Student: The target is the AtuA-like ferredoxin-fold domain-containing protein: MSDVLLCDYAHARAGDKGNILSVAVFAYDPEHYAWLARELTVERVAGCLAHRRIGTVRRFELPNLSGLNFVVENALEGGVNASPGIDRHGKSLSYALLDLRLPAPS

The starting nanobody, numbered sequentially along its chain, is: QVQLQESGGGLVQAGGSLRLSCAASGSTFNVYLMGWYRQAPGKEREQVAGILIFGFPFYADSVKGRFTISRDNDTVYLQMNSLKPEDTAVYYCAADQGTAYGGGEPIDYWGQGTQVTVSS

Here is the predicted structure of the unmutated complex.
Amino acid sequence: MSDVLLCDYAHARAGDKGNILSVAVFAYDPEHYAWLARELTVERVAGCLAHRRIGTVRRFELPNLSGLNFVVENALEGGVNASPGIDRHGKSLSYALLDLRLPAPS
Amino acid sequence: QVQLQESGGGLVQAGGSLRLSCAASGSTFNVYLMGWYRQAPGKEREQVAGILIFGFPFYADSVKGRFTISRDNDTVYLQMNSLKPEDTAVYYCAADQGTAYGGGEPIDYWGQGTQVTVSS
Repeated sequence: MSDVLLCDYAHARAGDKGNILSVAVFAYDPEHYAWLARELTVERVAGCLAHRRIGTVRRFELPNLSGLNFVVENALEGGVNASPGIDRHGKSLSYALLDLRLPAPS
Repeated sequence: QVQLQESGGGLVQAGGSLRLSCAASGSTFNVYLMGWYRQAPGKEREQVAGILIFGFPFYADSVKGRFTISRDNDTVYLQMNSLKPEDTAVYYCAADQGTAYGGGEPIDYWGQGTQVTVSS
């Protein structure tokens, strides 16, 4: 089973509030929502961020929008000692998620 | 634990407006998503609108343009305009703490519901 890039199947919208980042991911095709929800787990997203010393990652399902919203707590606290200018608004998180390779939808 | 208390339901004529409120209390600091569901007799409960603590309101297609959800901390409001008889249902407030990294089951909290009746 070959992997696919998330960016070929979904788009993302990032935001932040204090030290909390929010990234919403929406499938282009509603028929792929079930696949998206199955594959883009909190564990996979947390693994994508393991190098940042983040707090809790939470996932919210938005089935009416064919989307998932991730909230990353304490996302900016680790950034003080890293590359703070690059990751200021969570923009690189949305790009990192969209570059994920996932098992192809069935 | 989170407790939800709804208000604002009632009887209104078609074309009218109602404003629902839902106040959350208790251990609310991780309540990132609040919203409204409705259930008409003989039908499945359906999501009407939701809003994350960061904004990002979303709506069912059947109410888009007529309903507006807003949130002030732990209180969520649903402004319902241009009401139709098909909007008649019990409306439930819900709060969702999401799925956290490392596993635990999602925790959903529900209000007791408030009746909205739209007469023609």

Tutor: All structures and binding effects here are computed estimates that experiments would have to confirm.

Student: In the binder's CDR3, Ala100 rests on target Arg58 and Gly102 grazes target Glu43. What is the expected outcome of A100T+G102R?

Tutor: Binding is likely impaired relative to the starting design, which remains the current lead. No reliable pose emerges, so the contacts cannot explain why.

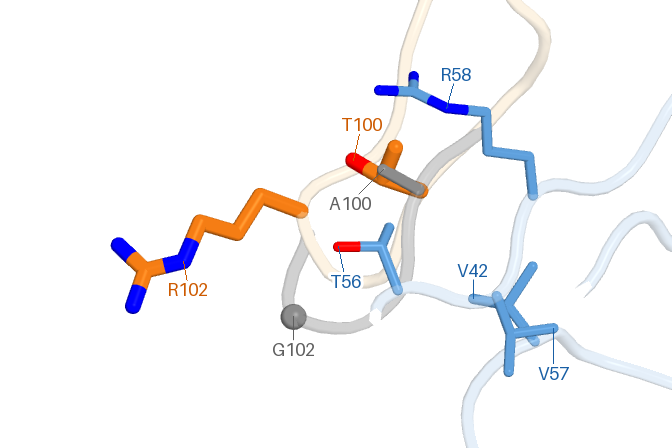
A100T+G102R near target Val42, Thr56, Val57 and Arg58, with old side chains gray, new ones orange and target residues blue. Dashes in these pictures mark polar contacts in a single prediction; the text follows the consensus of the predictions, so the two can differ.

Student: Binder Asn30 in CDR1 also touches target Arg58, while binder Asp108 has no steady contact. Is complex formation favored by N30G+A100T+D108S?

Tutor: Strongly favored, by prediction, and this becomes the current lead. Thr100 reaches target Thr56 as well as Arg58, while Gly30 only skims the target and Ser108 makes no lasting contact. Binder Tyr32 gains target Ile20, and the Gly102 backbone hydrogen-bonds to target Glu43, although binder Tyr101 loses its backbone bond to target Val57. Threonine's branch may fill space better, but the three changes share the credit.

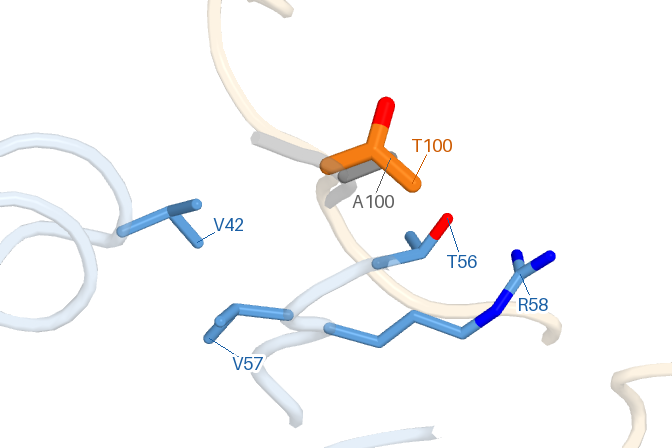
A100T beside target Val42, Thr56, Val57 and Arg58.

Student: Binder Phe29 lies against target Glu73, Leu33 against Phe60, and Thr100 against Thr56 and Arg58. Does F29S+L33F+T100S make the binder stickier?

Tutor: No, it is predicted to be far less sticky. Without a dependable pose, I cannot single out a cause.

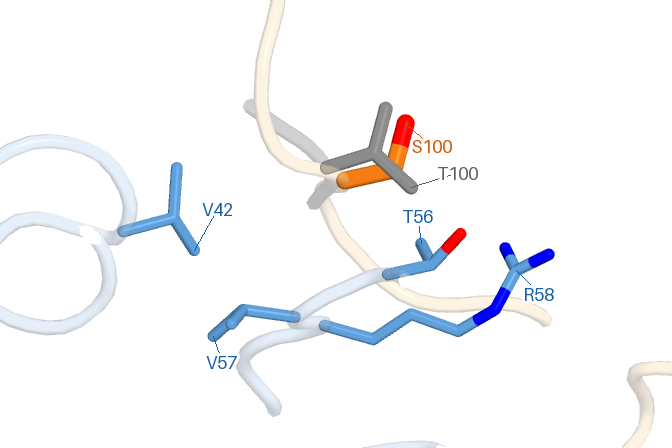
T100S beside target Val42, Thr56, Val57 and Arg58.

Student: What is expected from F29G+G98P+Y101N? Binder Phe29 meets target Glu73, Gly98 brushes Arg59 and Phe60, and Tyr101 touches Val42 and Ala46.

Tutor: Binding is likely much weaker than the current lead's, with no convincing pose. Proline might restrict CDR3 where its neighbors make backbone bonds to the target, but two aromatic rings also disappear.

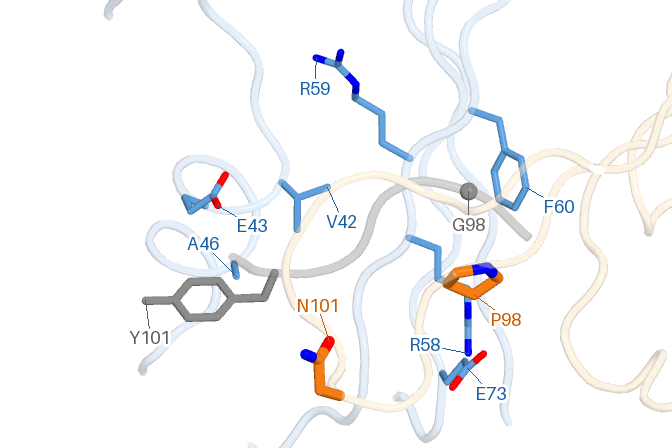
Y101N and G98P, overlaid on the earlier pose, near target Val42, Glu43, Ala46 and Arg58 to Phe60.

Student: Does T100G, removing the binder side chain against target Thr56 and Arg58, favor the complex?

Tutor: The prediction disfavors it. Gly100 only grazes target Val42 and Val57. Threonine probably contributes useful packing, and glycine may also loosen the loop.

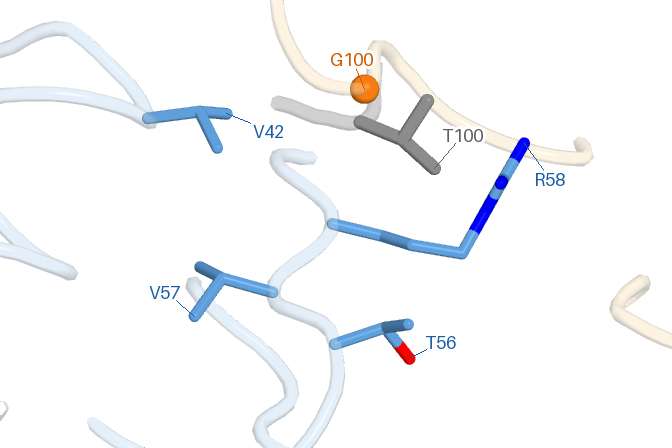
T100G beside target Val42, Thr56, Val57 and Arg58.

Student: Binder Asp96 sits against target Phe60, and Tyr101 against Val42 and Ala46. Is D96E+Y101F stickier?

Tutor: No, much less sticky in the model, which finds no trustworthy pose. Adding a methylene and removing a hydroxyl look conservative, and the contacts do not reveal which matters.

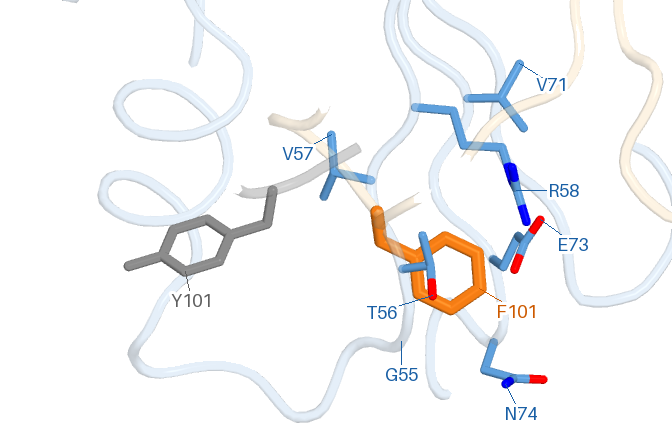
Y101F, overlaid on the earlier pose, with target Gly55 to Arg58, Val71, Glu73 and Asn74.

Student: Binder Gly102 hydrogen-bonds through its backbone to target Glu43. What should we expect from G102S?

Tutor: Binding is likely improved, making this the current lead. Ser102 keeps that bond and adds contact with target Thr41. A small polar side chain seems to suit this spot at the start of a helix.

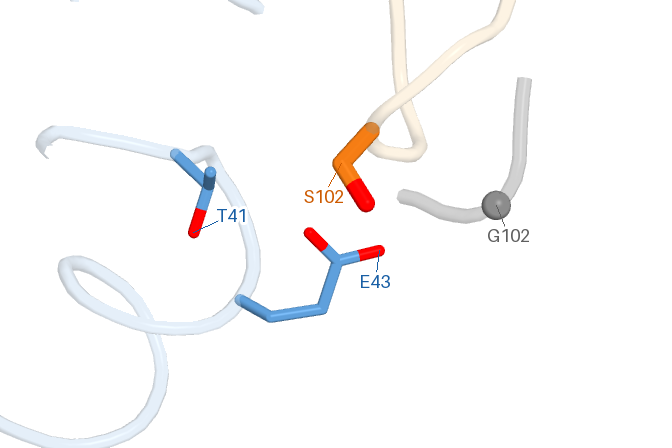
G102S beside target Thr41 and Glu43, with the old binder overlaid on the new pose.

Student: Binder Tyr32 contacts target Ile20, Arg58, Phe60, Val71 and Glu73, hydrogen-bonding to the last. Does Y32M favor or disfavor the complex?

Tutor: It is predicted to disfavor it strongly. Met32 just brushes target Phe60. Binder Val31 picks up target Val71, but binder Phe29 and Asp96 lose their contacts, and framework Gln47 loses its hydrogen bond to target Asn64. Tyrosine probably anchors the binder, its ring covering the hydrophobic strand face and its hydroxyl pairing with the acid. Flexible methionine supplies neither feature.

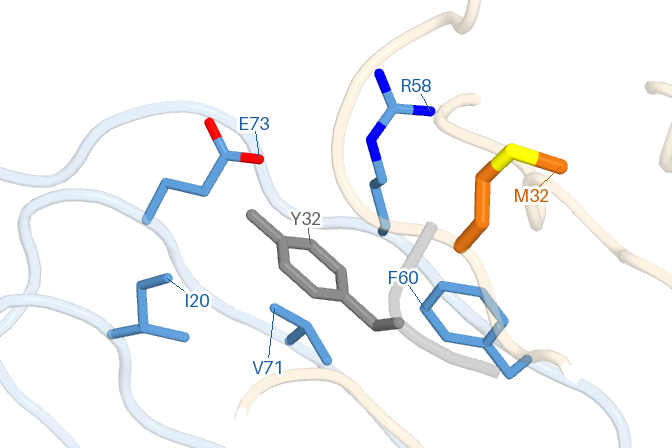
Y32M among target Ile20, Arg58, Phe60, Val71 and Glu73.

Student: Binder Phe29 touches target Glu73, and Thr99 pairs backbone to backbone with target Arg59. Does F29E+T99Y add stickiness?

Tutor: No, predicted stickiness falls. Tyr99 keeps the backbone bond and lies against target Arg59 and Glu61, and binder Gln47 gains packing on target Asn64. Glu29 has no steady contact. Repulsion from target Glu73 is plausible, though the tyrosine could also be responsible.

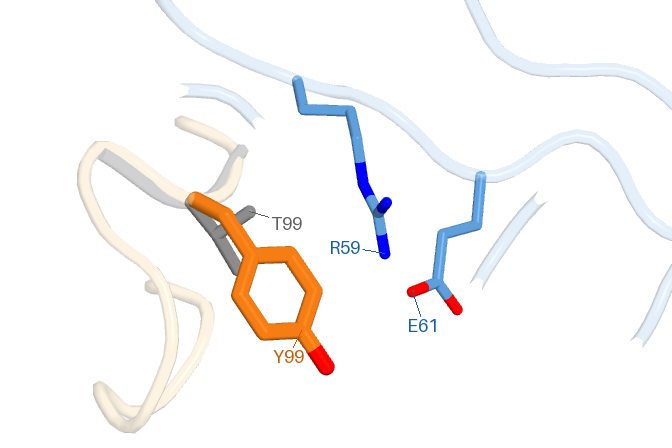
T99Y beside target Arg59 and Glu61.

Student: What is the forecast for Y32D+L33R? It replaces the binder's tyrosine spanning target Ile20 to Glu73, and its leucine on target Phe60.

Tutor: Binding is likely severely impaired, and no pose is credible. Two charges on a largely hydrophobic patch are probably costly, and aspartate could repel target Glu73.

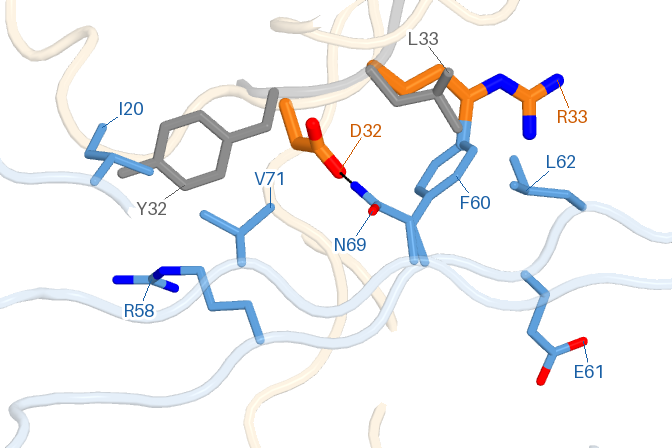
Y32D+L33R near target Ile20, Arg58, Phe60, Leu62 and Val71.

Student: In CDR2, binder Leu52 touches target Asn69, and Phe54 covers Asp16, Lys17, Ile20 and Ser22. Changing these along with that same Tyr32, does Y32W+L52R+F54T favor the complex?

Tutor: It is strongly disfavored in the prediction, with no settled pose. Tryptophan lacks tyrosine's hydroxyl, arginine adds charge, and threonine covers less surface than phenylalanine. Any of these might contribute.

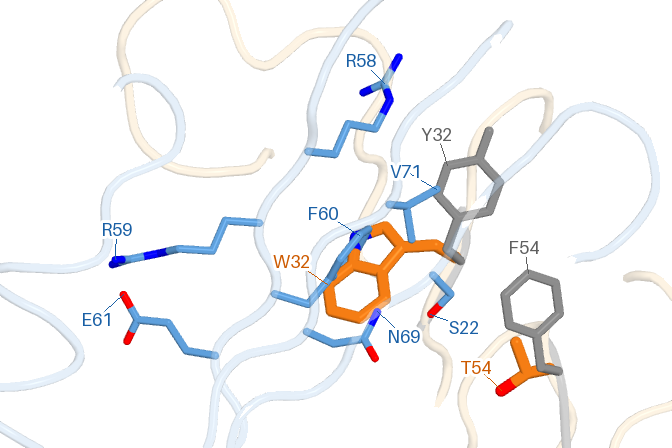
Y32W and F54T, overlaid on the earlier pose, near target Ser22, Arg58, Phe60, Asn69 and Val71.

Student: Binder Leu33 meets target Phe60, Phe58 meets Leu62 and Leu65, and Tyr101 now only skims Val42 and Glu43. Is L33F+F58V+Y101T stickier?

Tutor: No, it is computed to be far less sticky. All three keep their partners. Binder Leu52 gains target Phe60 and binder Phe56 gains target Ala24, while binder Asp96 loses Phe60. These shifts hardly explain the drop, though valine may cover the leucines less well.

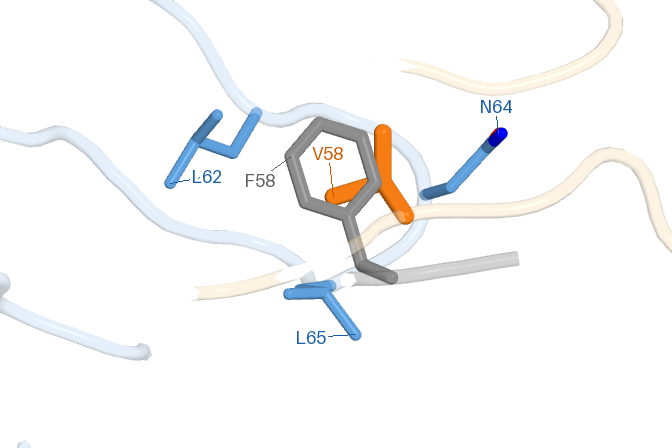
F58V beside target Leu62, Asn64 and Leu65.

Student: And the expected outcome of L33R+L52W+Y101L? Binder Leu33 touches target Phe60, Leu52 touches Asn69, and Tyr101 grazes Val42 and Glu43.

Tutor: Binding is likely far weaker. Arg33 keeps Phe60 and hydrogen-bonds to target Glu61's backbone, Trp52 spreads over target Phe60, Leu62 and Asn69, and Leu101 settles on Val42 and Glu43. However, binder Phe58 trades target Leu62 for Asn64, and binder Gln47 loses its bond to Asn64. The added bulk may displace useful neighbors.

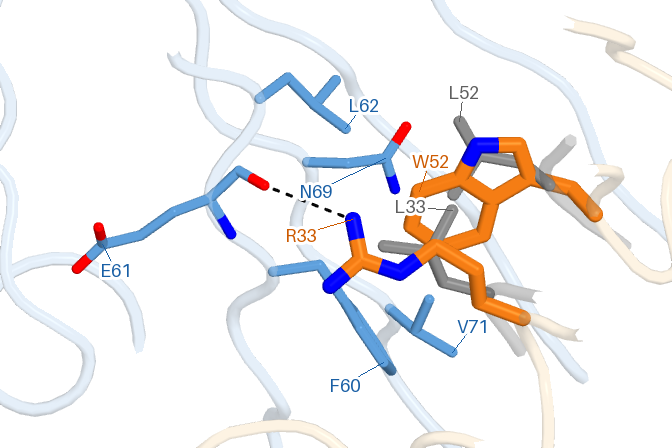
L52W and L33R near target Phe60, Glu61, Leu62, Asn69 and Val71.

Student: Does L33F alone, at the binder's contact with target Phe60, favor the complex?

Tutor: It is predicted to be heavily disfavored, with no reliable pose. Leucine's size and shape apparently fit better than a rigid ring. This change could account for both earlier losses that include it.

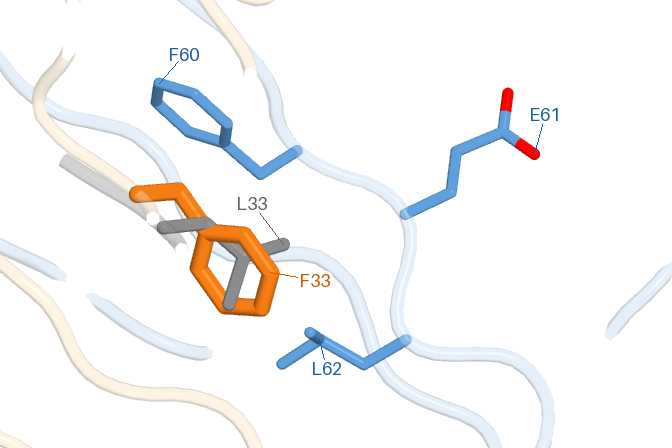
L33F beside target Phe60, Glu61 and Leu62.

Student: Binder Leu33 and Asp96 both touch target Phe60, and Gly98 skims Arg59 and Phe60. Does L33Y+D96V+G98Y make it stickier?

Tutor: No, much less sticky by prediction, and the pose is uncertain. Two new rings may crowd target Phe60, though losing the aspartate could matter too.

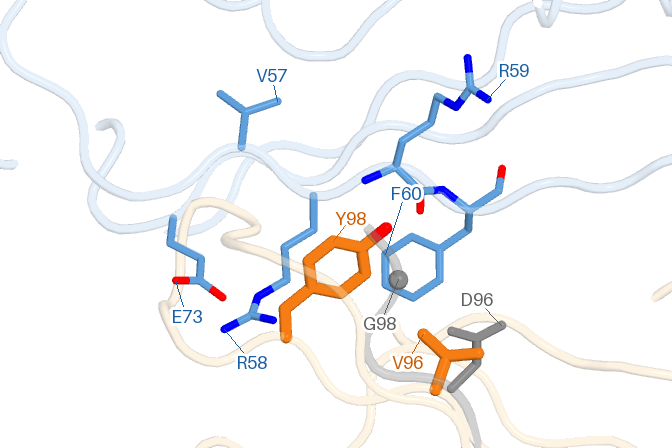
G98Y and D96V, overlaid on the earlier pose, near target Val57 to Phe60 and Glu73.

Student: Binder Phe29 rests on target Glu73, while Pro57 in CDR2 has no steady contact. What is expected from F29S+P57T?

Tutor: Binding is likely improved, so this becomes the current lead. Neither new residue holds a contact, but binder Leu52 gains target Leu62, Ile53 gains Ile20, and Phe54 gains Gly15. Replacing proline may let CDR2 settle closer, although neither change is isolated. Phe29 appears dispensable here.

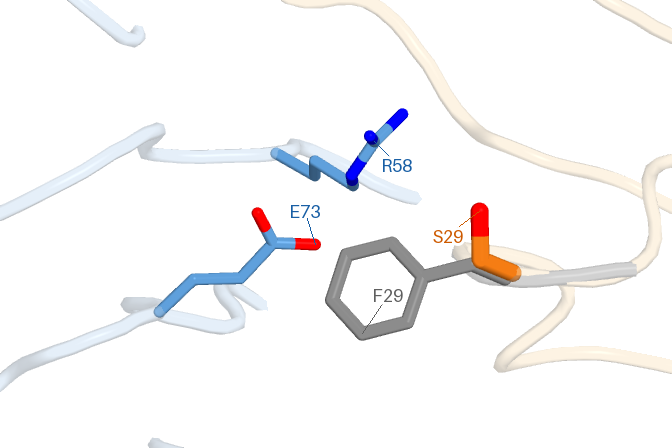
F29S near target Arg58 and Glu73.

Student: Which design is best overall?

Tutor: That last variant, carrying F29S+N30G+P57T+A100T+G102S+D108S. It has a confidently modelled interface and is predicted to bind far better than the start: QVQLQESGGGLVQAGGSLRLSCAASGSTSGVYLMGWYRQAPGKEREQVAGILIFGFTFYADSVKGRFTISRDNDTVYLQMNSLKPEDTAVYYCAADQGTTYSGGEPISYWGQGTQVTVSS

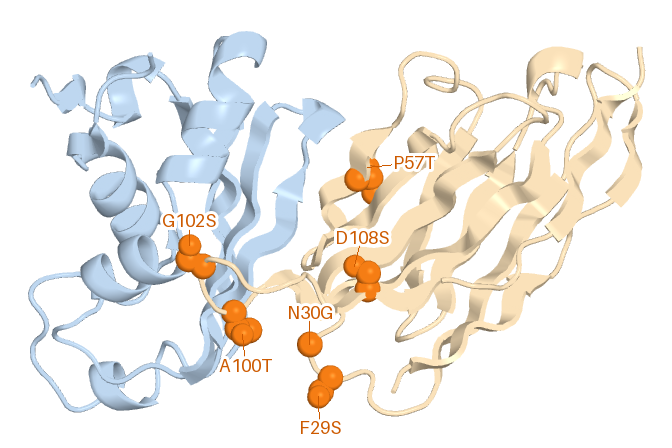
The final complex, with the target pale blue, the binder pale orange and side chains that differ from the start as orange spheres.

Student: What does this target want from a binder?

Tutor: The predictions favor binder Tyr32 lying across target Arg58, Phe60 and Val71 and hydrogen-bonding to Glu73, with Leu33 fitted against target Phe60. They favor keeping CDR2 hydrophobic, with Leu52, Phe56 and Phe58 around target Leu62 and Leu65, and Ile53 and Phe54 by target Ile20, although none of these is changed alone.

In CDR3, the backbone at binder positions 97 and 99 bonds to target Arg58 and Arg59. Modest polar side chains suit the stretch that follows: Thr100 against target Thr56, and Ser102 by target Thr41 and Glu43.

The predictions argue against replacing binder Tyr32, putting rings or charge at 33, or trimming 100 to glycine. Variants altering binder Asp96, Gly98 or Tyr101 also fare poorly, though always alongside other changes. Extra contacts from bulky side chains do not by themselves improve predicted binding.